Engineer: This site on a pyridoxal-phosphate dependent enzyme from Parasutterella excrementihominis combines greasy helical surfaces with a strand edge that needs hydrogen-bond partners. How can a 70-residue minibinder satisfy both?

The target is MKDLDHLKLPRAGETSSRFTKEQALAAQKFHQTLPGYSVTRLVELPALAKELGVKDIFVKDEASRFGLNSFKGLGGSYCLFHLLSEKYGWSGKVESFAQLKDQIASLEEKPKIISATDGNHGRGLAWICHLLGLRCEILMPAGSSEERQENIRKLGADCRRTDGNYDETVHEAERFALENDWLLVQDTALPGFEKVARFIMHGYLTMALETVER

The binder starts as MKRRIKVIPDKEEELKPVAELLVELYGGQAVIVVFHNGKISLDEFIEKLKKRLEEILKSGIDVVYEPIKT

Analyst: Its first helix lies on the target's helices, its second strand pairs with that edge, and its second helix covers nearby leucines. All structures and binding outcomes here come from prediction, with nothing measured. Each variant is compared with the parent, the best design so far.

Engineer: Take E14Q/V18L/A30E/V64I. In the binder's first helix, Glu14 forms a salt bridge with target Lys72, and Val18 touches target Tyr204, Met207 and Ala208. Loop residue Ala30 meets target Val54 and Lys55, while Val64 has no steady partner. Does this hurt or help?

Analyst: It helps predicted binding and becomes the parent. Gln14 trades the salt bridge for hydrogen bonds to target Asp187, and Leu18 reaches target Leu205 in place of Tyr204. Positions 30 and 64 gain nothing. Leucine may fill the hydrophobic surface better, but no mutation can take sole credit.

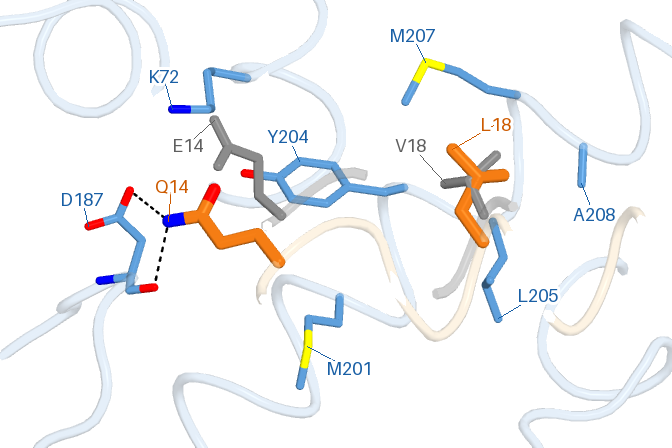
V18L and E14Q near target Lys72, Asp187, Tyr204 and Leu205, with old side chains gray, new ones orange and target residues blue. Only one of the repeated predictions is pictured each time, with dashes for its possible hydrogen bonds; the description keeps to bonds found in a majority of the models.

Engineer: In L21E/Y26F/I32K/L49A, Leu21 touches target Leu205 and Ala208, Tyr26 touches target Phe58, Thr211 and Val212, and Leu49 grazes target Val59. Ile32, on the pairing strand, rests against target Val54 and Ile57. Would predicted binding stay the same?

Analyst: No, it is predicted to fall sharply, with no reliable placement of the binder. Burying charges at 21 and 32 is a plausible cause.

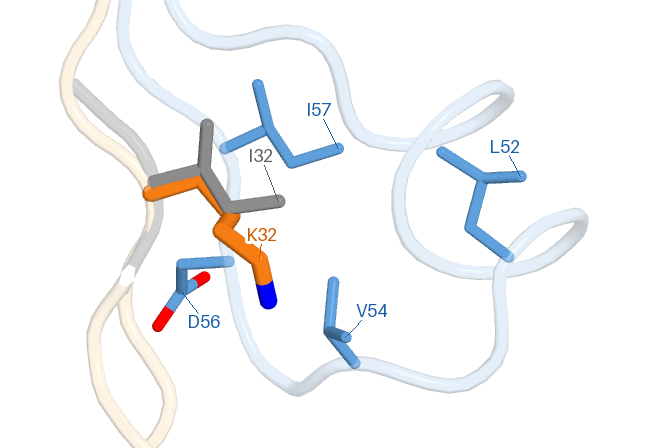
I32K beside target Leu52, Val54, Asp56 and Ile57.

Engineer: Does I32V, shortening that same isoleucine, outperform the parent?

Analyst: No, they perform alike in the prediction, so the parent stays. Valine loses target Val54 but keeps Ile57 and the backbone bonds to Asp56 and Phe58. A smaller beta-branched residue apparently suffices.

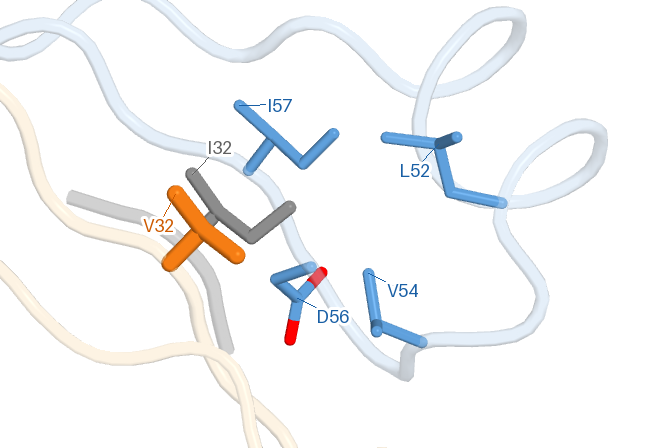
I32V beside target Val54, Asp56 and Ile57.

Engineer: Consider I8F/V34A. Ile8, in the first strand, has no steady target contact, and Val34 pairs through its backbone with target Phe58 and Lys60. Is the variant predicted to bind more or less avidly?

Analyst: More avidly, the model suggests, and both mutations carry forward. Ala34 keeps the pairing and Phe8 finds no partner, so the contacts leave the gain unexplained.

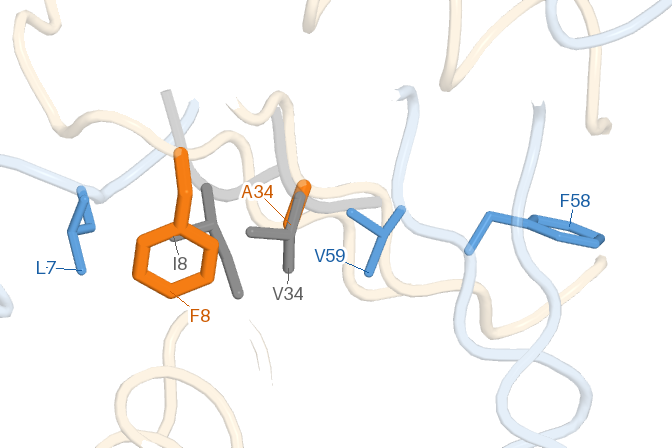
V34A and I8F with target Leu7, Phe58 and Val59.

Engineer: For P9F/V63E, Pro9 has no lasting target contact, and loop residue Val63 leans on target Leu7. Is modelled binding tighter, looser or the same?

Analyst: Much looser by prediction, with no dependable binding arrangement. Glutamate may suit that leucine poorly, or losing proline may unsettle the binder's fold.

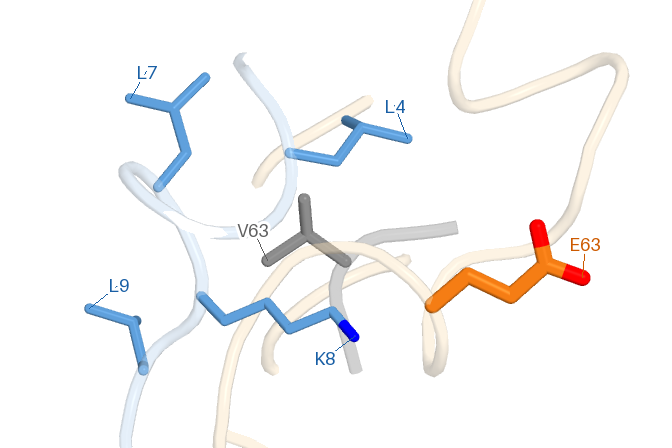
V63E, overlaid on the parent's pose, near target Leu4, Leu7 and Leu9.

Engineer: Rank F8H/L25G/I56Y/Y65I against the parent. Of those residues, only Leu25 steadily touches the target, at Lys21 and Val212.

Analyst: The parent is predicted to bind far more strongly, and the variant's position is uncertain. Glycine removes a hydrophobic side chain and tends to weaken helices, making L25G a suspect.

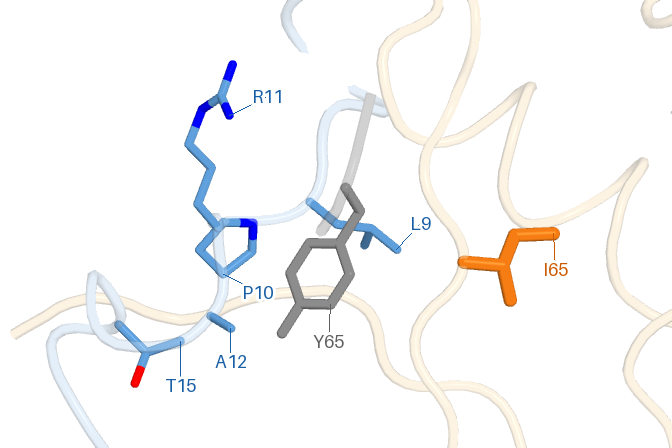
Y65I, overlaid on the parent's pose, near target Leu9, Pro10 and Arg11.

Engineer: In A19I/F35W/Y65W/P67M, Phe35 on the pairing strand contacts target Lys60 and Met207, while the others lack steady partners. Is that a help or a hindrance?

Analyst: It hurts predicted binding badly, and no trustworthy complex emerges. Every replacement is larger, so crowding is possible, though this variant cannot say where.

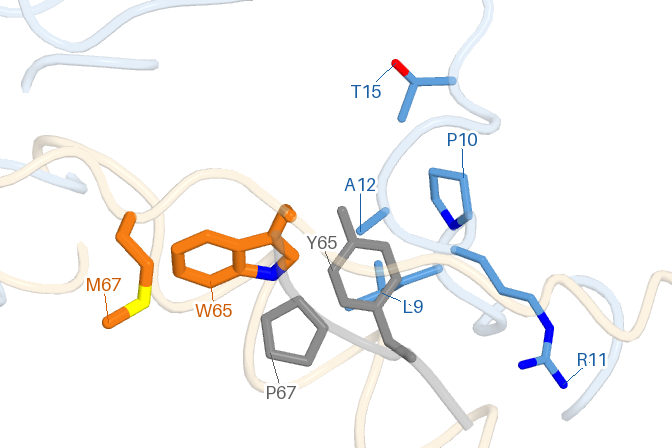
P67M and Y65W, overlaid on the parent's pose, near target Leu9, Arg11 and Thr15.

Engineer: Glu30 touches target Val54 and makes a backbone bond with Lys55. If E30V were the only difference, would expected binding hold steady?

Analyst: No, computed binding drops steeply. Val30 keeps those contacts, yet the binder shifts. Since the starting design has alanine here, the trouble may be a beta-branched residue straining the loop.

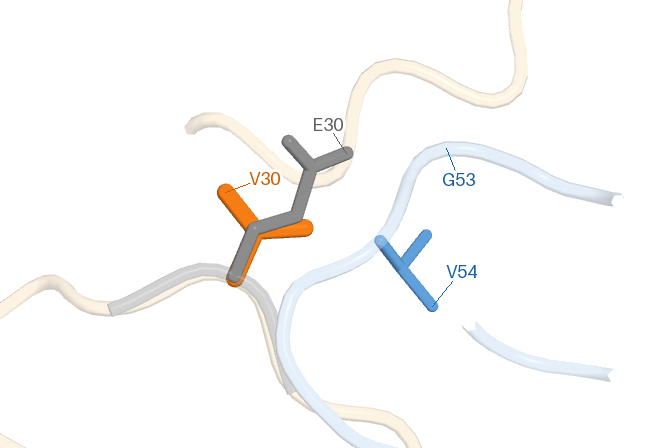
E30V beside target Gly53 and Val54.

Engineer: Does R4L/Q14W/E30A/L42R beat the parent? Arg4 has no steady partner, Gln14 meets target Asp187 and Tyr204, Glu30 sits as before, and Leu42 in the second helix brushes target Arg41, Val43, Val59 and Asp61.

Analyst: No, it is predicted to underperform by a wide margin. Trp14 spreads across target Thr188, Ala197, Ile200 and Met201. Arg42 forms a salt bridge with target Asp61 but approaches positively charged Arg41, and binder His36 loses its packing against Asp61. Repulsion and disturbed packing may outweigh the added contacts.

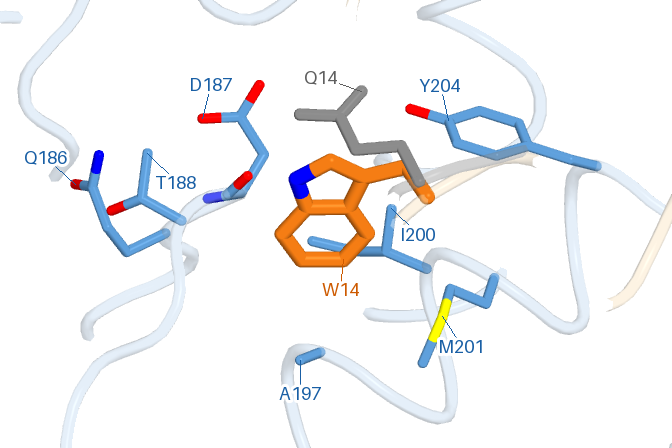
Q14W among target Asp187, Thr188, Ala197, Ile200, Met201 and Tyr204.

Engineer: Lys6, in the binder's first strand, has no steady target contact. Is computed binding more or less avid after K6V?

Analyst: More avid, according to the prediction, making this the parent. Val6 has no steady partner either, but binder Ile61 now touches target His6, and binder Tyr65 touches target Leu7. Valine favors strands, so it may steady the sheet beside the target's N-terminal segment.

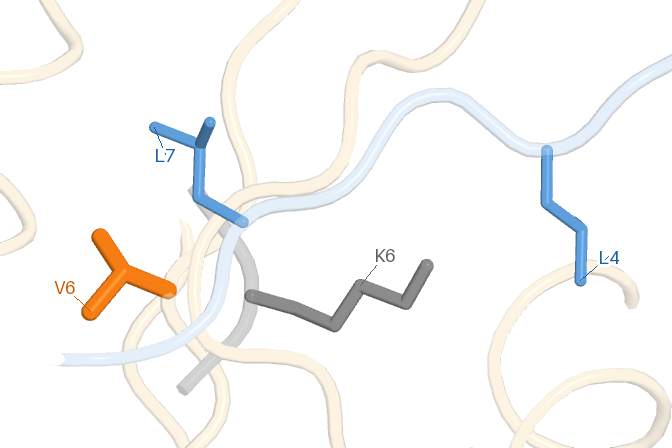
K6V near target Leu4 and Leu7.

Engineer: What is the verdict on L15M/A34E? Leu15 lies against target Phe71 and Tyr204, and Ala34 pairs with target Phe58 and Lys60.

Analyst: Far looser in the model, with the binder displaced. Met15 keeps Phe71 but swaps Tyr204 for Met207. Glu34 loses the pairing and touches target His6. A long, charged side chain may not fit where valine and alanine do, although methionine could contribute.

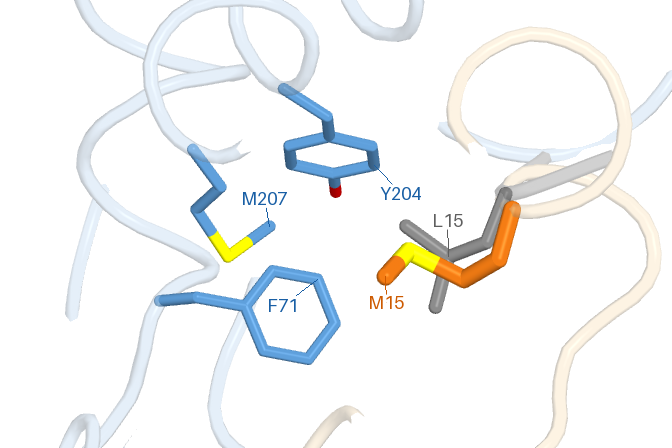
L15M among target Phe71, Tyr204 and Met207.

Engineer: Which is predicted to bind more strongly, I32L/L57I or the parent? Ile32 holds its strand contacts, and binder Leu57 in the second helix touches target Leu52 and Val54.

Analyst: The parent, by a large predicted margin. The binder moves, and neither new residue keeps a steady target contact. Both swaps preserve size, so branching probably matters at one or both positions.

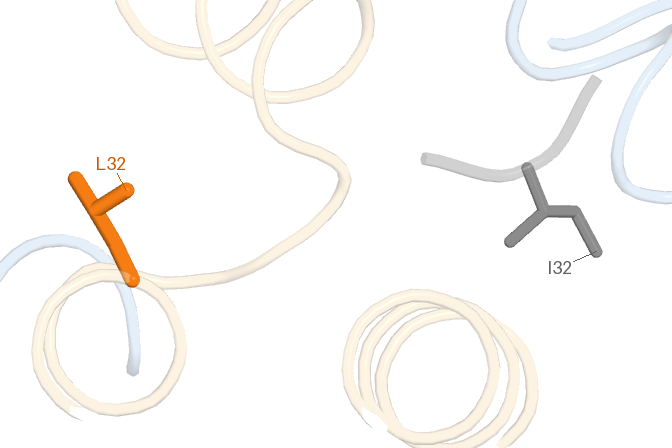
I32L with the parent overlaid on the variant's pose and no target residue near enough to draw.

Engineer: Does F35W alone hurt or help, given Phe35's contacts with target Lys60 and Met207?

Analyst: It hurts greatly in the prediction, leaving no credible placement. The larger ring likely cannot fit between strand and helix, which could also account for the earlier variant containing it.

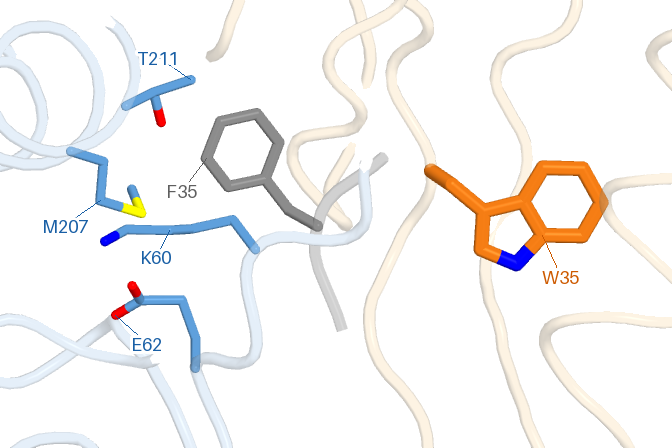
F35W, overlaid on the parent's pose, near target Lys60, Glu62, Met207 and Thr211.

Engineer: Lys50, in the second helix, rests on target Leu48 and forms a salt bridge with Glu51. Would K50F leave modelled binding unchanged?

Analyst: No, expected binding falls heavily, and the binder has no well-defined position. Lysine offers both a greasy stem and a positive tip, whereas phenylalanine presumably leaves the glutamate uncompensated.

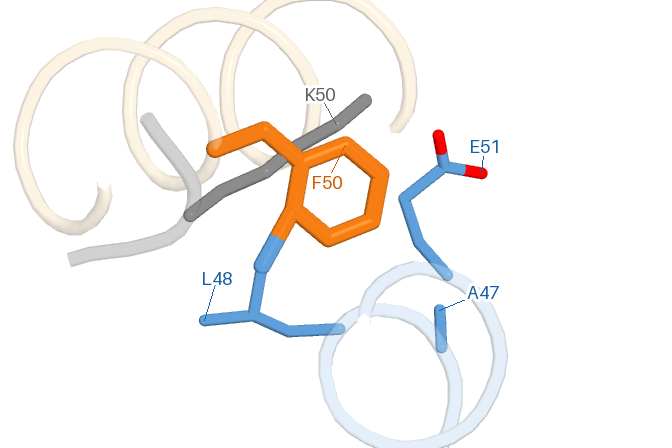
K50F beside target Ala47, Leu48 and Glu51.

Engineer: Does L18I/I32Y outperform the parent? Leu18 touches target Leu205, Met207 and Ala208, and Ile32 sits against target Val54 and Ile57.

Analyst: No, it falls far short in the prediction. Ile18 trades Leu205 for Tyr204, Tyr32 loses steady contact, and the shifted binder gives up Ala34's bond to target Phe58. Tyrosine may be too bulky, though its effect is not isolated.

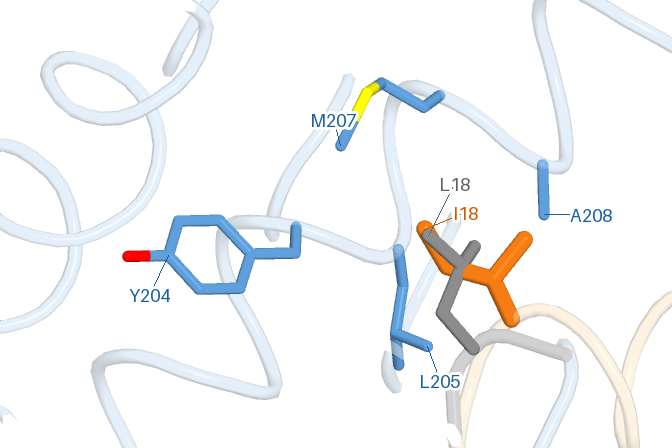
L18I among target Tyr204, Leu205, Met207 and Ala208.

Engineer: Which design comes out best overall?

Analyst: The one carrying K6V/I8F/E14Q/V18L/A30E/V34A/V64I, with a confidently modelled interface and far better predicted binding than the start.

Its sequence is MKRRIVVFPDKEEQLKPLAELLVELYGGQEVIVAFHNGKISLDEFIEKLKKRLEEILKSGIDVIYEPIKT

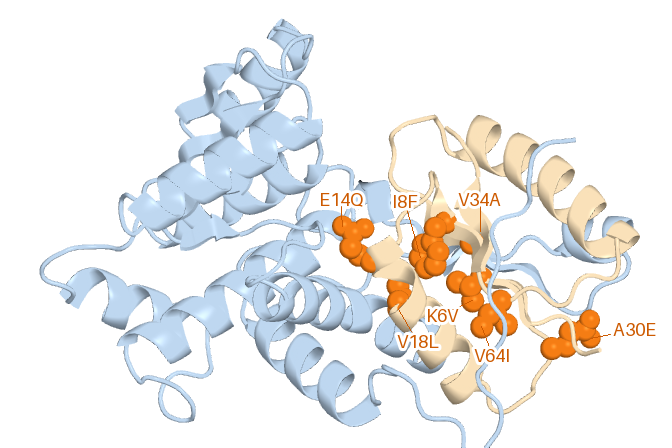
The whole final complex, with the target pale blue, the binder pale orange and side chains that differ from the start as orange spheres.

Engineer: What does this target want from a binder?

Analyst: The predictions favor a hydrophobic helix face, with binder leucines 15, 18, 21, 22 and 25 covering target Phe71 and the stretch from Tyr204 to Val212, and Gln14 bonding to target Asp187. They favor backbone pairing through binder positions 32, 34 and 36, with isoleucine or valine at 32, a small residue at 34 and phenylalanine at 35. Binder Lys50 complements target Glu51, binder Leu57 covers target Leu52, and Val6 seems to help indirectly.

The clearest things to avoid are valine at 30, tryptophan at 35 and phenylalanine at 50. Combined mutations also caution, less directly, against charges in hydrophobic contacts, glycine in the first helix, and leucine or tyrosine at 32.